Designing a minibinder against RecX

The target is the regulatory protein RecX from Proteiniphilum.

Target sequence: MIMDKKGKIITEEAAYARMARTCSQKECAPFDITRKLKRMELTEPVIDKIIHRLKKEKFLDEKRFIRSYIHDKLHFNKWGKGKIALFLKCKQLPQELIEEGFAEFSDISFGLSLQPMLEKKWKSVTGKSDYEKRGKLIRYALGRGFSMEEVMACMKRMEMGDAFDETQ

Starting binder: SEDEKIFKKYWKILKKLGEEILDILEDEDDDDDDDDSNKKKDILILLFAENGYISPKKFIEYIRFVQN

Folding the sequences together gives this model.
Amino acid sequence: MIMDKKGKIITEEAAYARMARTCSQKECAPFDITRKLKRMELTEPVIDKIIHRLKKEKFLDEKRFIRSYIHDKLHFNKWGKGKIALFLKCKQLPQELIEEGFAEFSDISFGLSLQPMLEKKWKSVTGKSDYEKRGKLIRYALGRGFSMEEVMACMKRMEMGDAFDETQ
Amino acid sequence: SEDEKIFKKYWKILKKLGEEILDILEDEDDDDDDDDSNKKKDILILLFAENGYISPKKFIEYIRFVQN
């Protein structure tokens, strides 16, 4: 027997129903649902039962979540592989499932957005010198999960292609 | 070593911020260049280094570059 923030008791069944509705609206990781259930002040045994039931009824599916997450972050948010992988790990998803999920996407896909993204960012970045602006560009790219090696290689290609007009 | 000191400095910053920063770092693409946004980016880059996505040497090179 559990109470909500207004002092009302929420049953295991009512908590399950709320989480099933949430999972119907978007793919969810079990970790994120567990945190929502903890905020309802449910005990760990009750939370475990709800999570197990959500998985059994296919409201939660770790492989399905991973696939959806990689797709969305890669294609819509334009994240590098490192950032996607970091947050999947932070959601306590099994490493082998994360690796399987990434294997469903071509390695080329993870690098394609970098150069167009940096060229666009360069046009808006501010700084007192090209050195400062390049530093902001590097920070931006690394923060989106691209490797230092691919960022530096990309900037060299942009420099050779005159993407940095003020340096030419 | 000097590289070890730089790592320890940034590691202390990460520990102070706690796990709530992970939700903030996940939510929106941050295009801002202000000091608060840059601190968030540096913390994220440290997390990449701690998880093997950036080598410790490359992380140190990055920090030295942006501190100039």

All structures and binding outcomes here are computational predictions, and none has been measured.

1. Q: N38Y and L47V alter binder helix 3 in the starting design, whose placement is too uncertain to assign contacts. How should this variant rank against it? A: Lower in predicted binding, so the start remains the incumbent. The variant is also unplaced, leaving no contacts to explain the result.

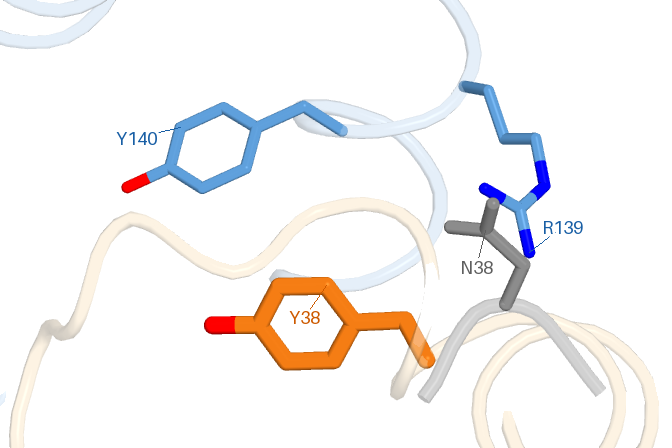
N38Y near the target's Arg139 and Tyr140, with the old side chain gray, the new one orange and target residues blue. Each close-up shows one of several predicted models, with close polar atoms joined by dashes; some don't hold up in repeat predictions, and the text doesn't count them.

2. Q: Would F48M in helix 3 and Q67N in helix 4, neither with known contacts, strengthen the grip? A: Yes, predicted binding improves, and this becomes the incumbent. The binder now docks, with Met48 against the target's Gly82, Lys83, Leu86 and Gly145, while Asn67 finds no lasting partner. Flexible methionine may fit that surface better than a rigid ring, though neither change is tested alone.

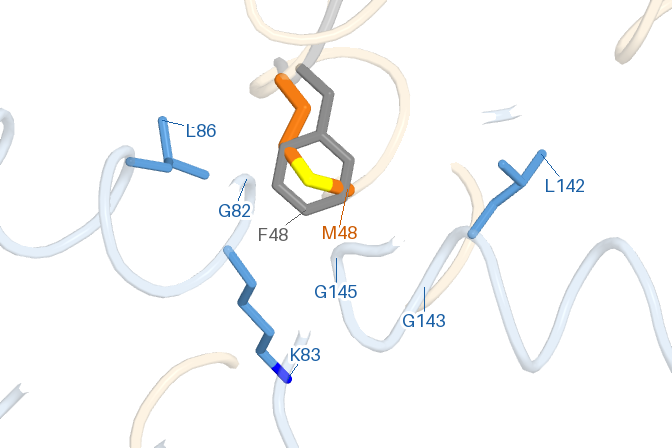
F48M with the target's Gly82, Lys83, Leu86 and Gly145.

3. Q: Glu26 in helix 2 hydrogen-bonds to the target's Tyr69, rests on Phe87 and forms a salt bridge with Lys91. Does E26D hurt binding? A: Yes, badly, in the prediction, and the pose becomes unreliable. Aspartate keeps the charge but is one carbon shorter, so reach probably matters here.

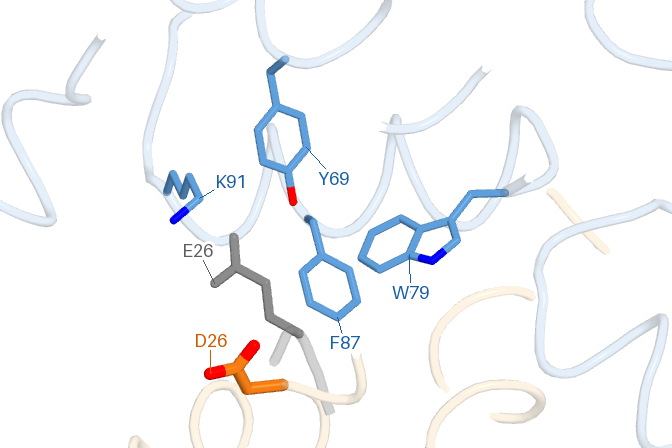
E26D with the target's Tyr69, Phe87 and Lys91.

4. Q: Loop residue Asp31 hydrogen-bonds to the target's Tyr140 and, through backbone, Lys121, while Asp42 in helix 3 pairs with Arg139. Following D31L and D42W, how does the binder compare? A: It is predicted to bind worse. Leu31 only grazes the target's Arg144, and Trp42 lies against Arg139 without a salt bridge. Greasy contacts seem a poor substitute for acids on this basic surface.

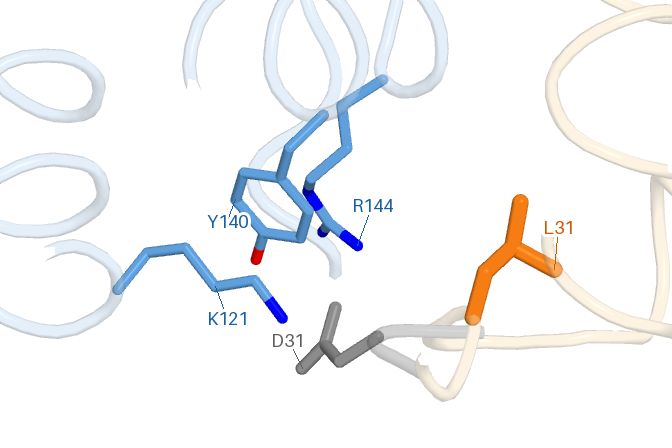
D31L with the target's Lys121, Tyr140 and Arg144.

5. Q: Glu26 holds the target's Tyr69, Phe87 and Lys91, and loop residue Tyr53 covers its Gly82, Ala85 and Leu86. Does binding survive E26L and Y53S intact? A: No, predicted binding weakens, and the docking is uncertain. Leucine cannot make glutamate's polar bonds and serine offers little packing surface, so either could be responsible.

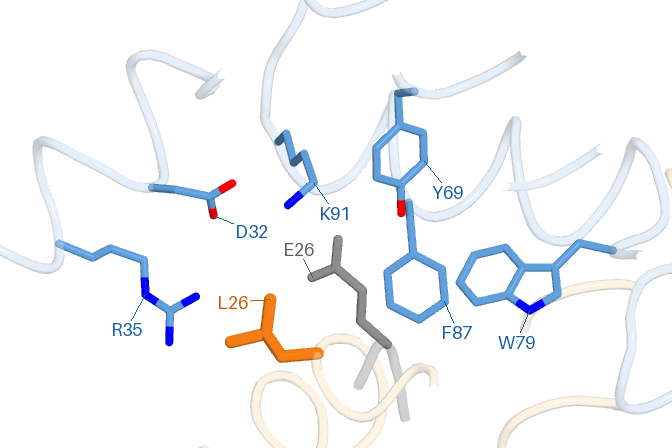
E26L overlaid on the incumbent's pose, with the target's Tyr69, Phe87 and Lys91.

6. Q: Just beyond Glu26 and its three partners, loop residue Asp29 hydrogen-bonds to the target's Asn77 and Trp79 and pairs with Lys83. Where should E26I with D29N rank? A: Far below the incumbent in predicted binding, with no dependable pose. Both changes remove a charge that met a target lysine, which plausibly loosens this stretch.

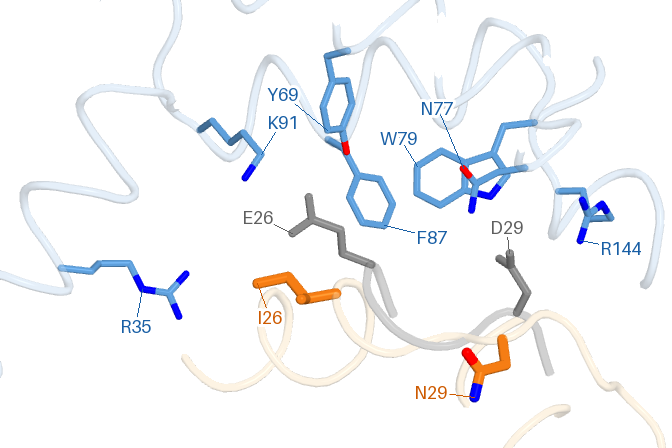
E26I and D29N with the target's Tyr69, Asn77, Trp79, Phe87 and Lys91.

7. Q: Leu22 in helix 2 touches the target's Cys90, and Val66 in helix 4 its Arg139. Would L22F and V66L tighten the grip? A: No, the modelled grip weakens. Phe22 adds the target's Phe87, but Leu66 only brushes Arg139, and the binder's Asp29 loses its hydrogen bonds. The larger side chains may shift the binder, although the loop's Asp30 gains salt bridges.

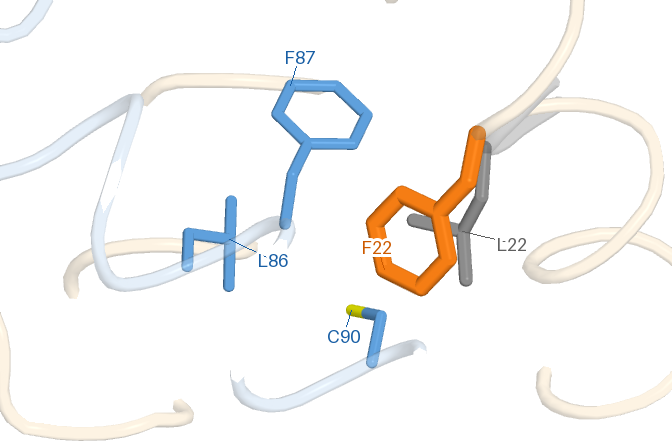
L22F with the target's Leu86, Phe87 and Cys90.

8. Q: Glu26 bonds to the target's Tyr69 and Lys91, and Met48 nestles among its Gly82, Lys83, Leu86 and Gly145. Do E26Y and M48D hurt? A: Yes, predicted binding falls steeply, and no clear pose emerges. Tyrosine gives up the salt bridge, while aspartate puts a charge where a nonpolar chain sat; both are plausible costs.

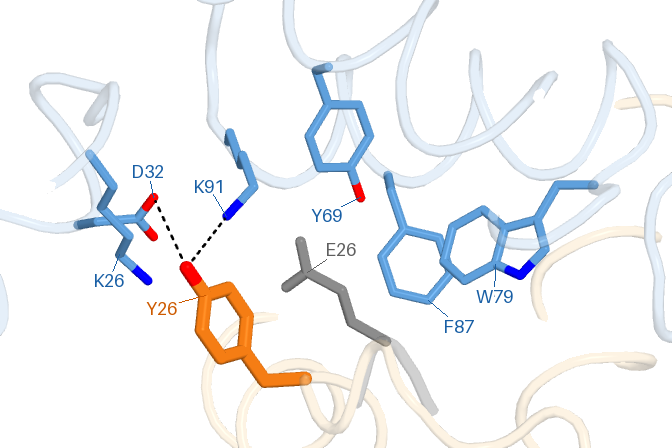
E26Y with the target's Tyr69, Trp79, Phe87 and Lys91.

9. Q: Asn38 leans on the target's Arg139, while Tyr62 in helix 4 hydrogen-bonds to that arginine and lies against it and Leu142. How does the binder fare after N38Q and Y62S? A: Worse, by prediction. Gln38 keeps its contact, but Ser62 only skims the target's Ile138, Arg139, Leu142 and Met148. Losing the ring and its hydrogen bond is the likelier cause, though it is not isolated.

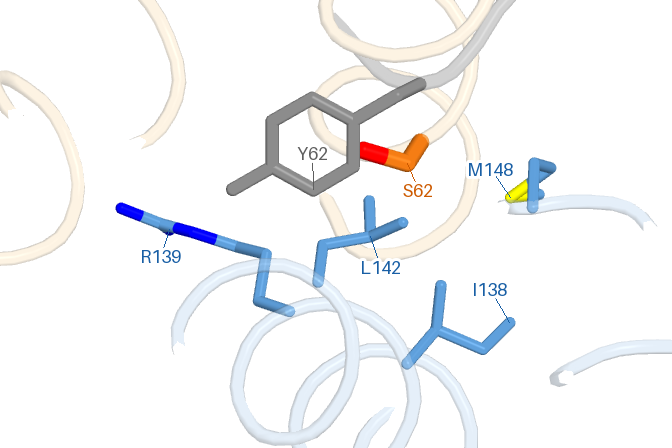
Y62S with the target's Ile138, Arg139, Leu142 and Met148.

10. Q: Phe65 in helix 4 spans the target's Tyr131, Arg134, Gly135 and Ile138. Does binding survive F65I? A: Yes, and predicted binding improves greatly, making this the incumbent. Ile65 touches only the target's Ile138, but the binder's Ile45, Lys58 and Glu61 gain contacts with Arg139, Glu149 and Met148, respectively. A smaller side chain may let the helices seat better.

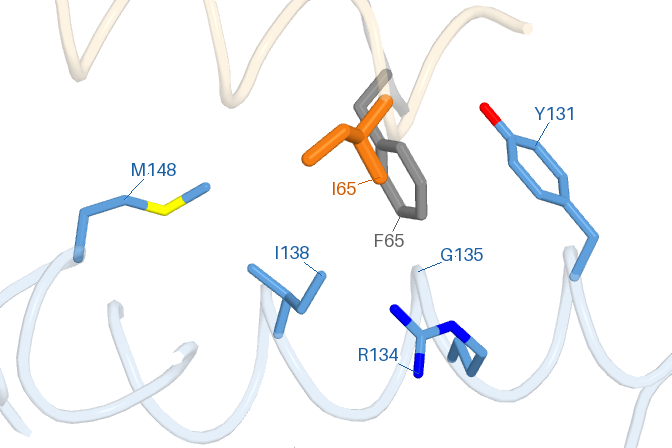
F65I with the target's Tyr131, Arg134, Gly135 and Ile138.

11. Q: Leu25 in helix 2 grazes the target's Lys83 and Phe87, and Val66 now meets its Gly135 and Arg139. How should L25D with V66T rank? A: Far below the incumbent in predicted binding. Asp25 has no stable contact, Thr66 keeps only Gly135, and the binder's Asp29 loses its hydrogen bonds. Both sites may prefer nonpolar side chains.

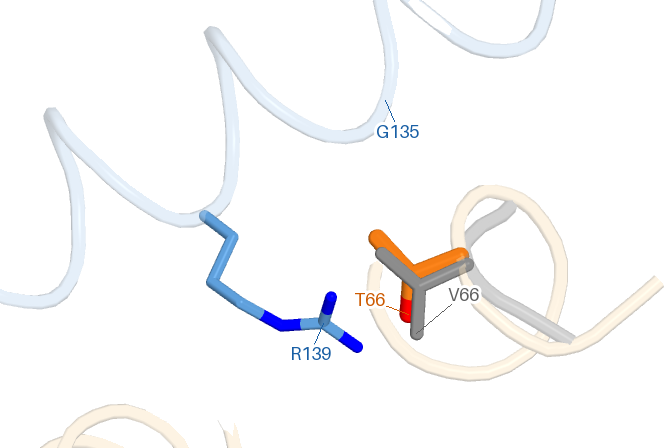
V66T with the target's Gly135 and Arg139.

12. Q: Glu61 in helix 4 rests against the target's Met148. Would E61W strengthen the grip? A: No, the computed grip is much weaker. Trp61 still meets Met148, but the binder's Leu44, Ile45 and Met48 lose contacts with the target's Phe87, Arg139 and Lys83, respectively. The bulky ring may push helix 3 out of position.

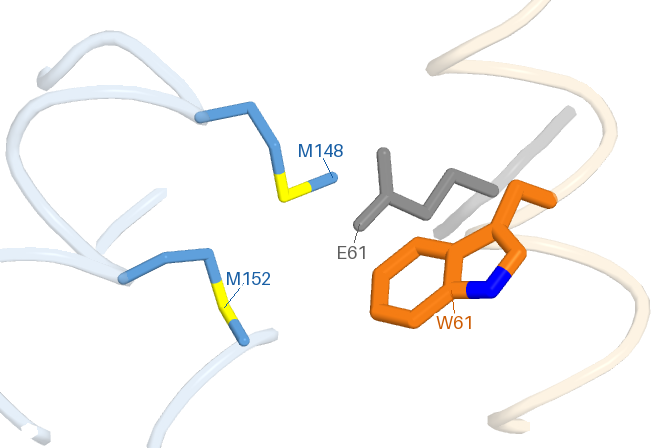
E61W with the target's Met148 and Met152.

13. Q: Leu25 lightly touches the target's Lys83 and Phe87, while Asn51 in helix 3 contacts its Leu86 and hydrogen-bonds to Lys89. Do L25A and N51M hurt? A: Yes, predicted binding drops sharply, and the placement becomes doubtful. Alanine removes nonpolar bulk and methionine removes the bonding amide, but their effects cannot be separated.

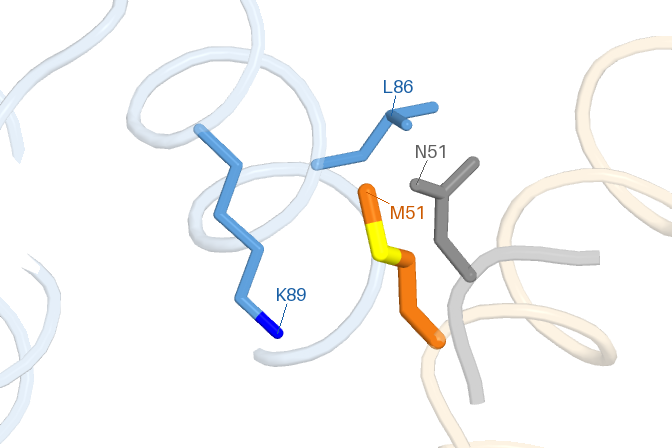
N51M with the target's Leu86 and Lys89.

14. Q: Leu25 sits near the target's Lys83 and Phe87, and Ile65 against its Ile138. Following L25K and I65L, how does the binder compare? A: It is expected to bind far worse, without a trustworthy pose. Lys25 may be repelled by the target's Lys83, or leucine's different branching may fit poorly at 65.

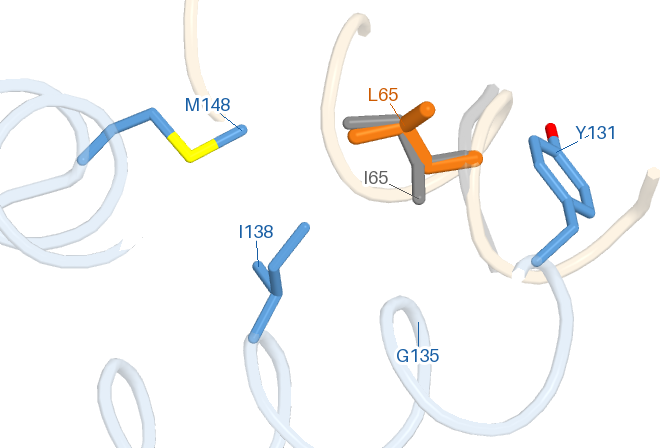
I65L with the target's Tyr131, Gly135, Ile138 and Met148.

15. Q: Asn38 lies along the target's Arg139. Does binding survive N38F intact? A: No, predicted binding weakens greatly, and the docking is unresolved. With the first variant's tyrosine, this suggests that a large ring fits poorly here.

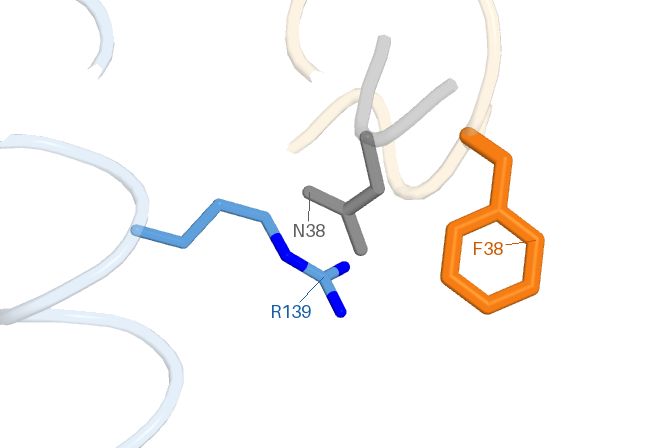
N38F with the target's Arg139.

16. Q: Leu25 just reaches the target's Lys83 and Phe87, and Leu46 in helix 3 has no regular target partner. Where should L25I with L46F rank? A: Higher in predicted binding, so it becomes the incumbent. Ile25 sits firmly against the target's Phe87, while Phe46 makes no lasting target contact and the binder's Lys41, Leu44 and Ile45 each give up one. Better packing at 25 could explain the gain, but Phe46 might help indirectly.

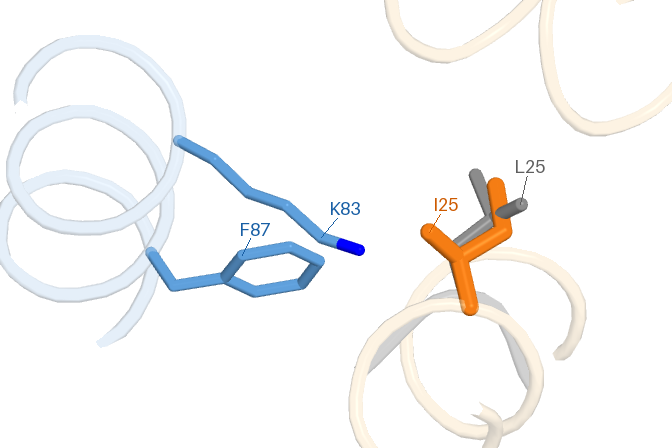
L25I with the target's Lys83 and Phe87.

This last incumbent is the best design overall, carrying L25I, L46F, F48M, F65I and Q67N. It has a confidently modelled interface and is predicted to bind far better than the start.

Final binder: SEDEKIFKKYWKILKKLGEEILDIIEDEDDDDDDDDSNKKKDILIFLMAENGYISPKKFIEYIRIVNN

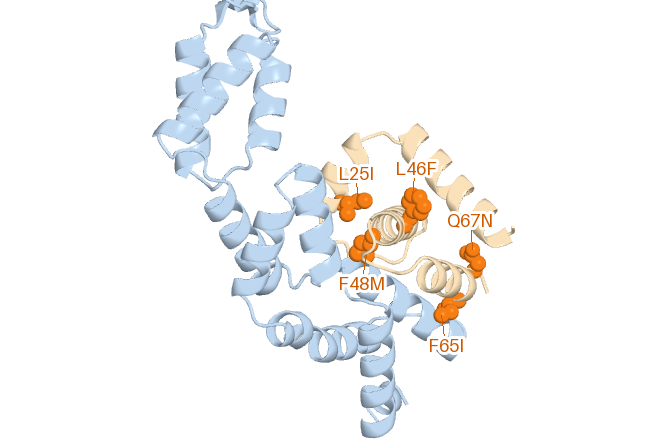
The final complex, with the target pale blue, the binder pale orange and side chains that differ from the start as orange spheres.

What does this target want from a binder? The predictions favor acids facing its basic residues. The clearest case is the binder's Glu26, which reaches the target's Tyr69 and Lys91 and which even aspartate cannot replace. Asp29 engages the target's Asn77, Trp79 and Arg144, Asp31 its Lys121, and Asp42 its Arg139, though these three are changed only in pairs.

The predictions also favor moderately sized nonpolar side chains: Ile25 on the target's Phe87, Met48 by its Gly82 and Leu86, Ile65 on its Ile138, and Val66 on its Arg139. Of these, only Ile65 shows its benefit alone. The binder's Tyr53 and Tyr62 supply broad packing, and Asn51 and Tyr62 hydrogen-bond to the target's Lys89 and Arg139, respectively.

The predictions disfavor large rings at binder positions 38, 61 and 65 and, less certainly, charges at 25 or 48 and serine in place of either tyrosine. A side chain that touches more of the target can still leave the whole binder fitting less well.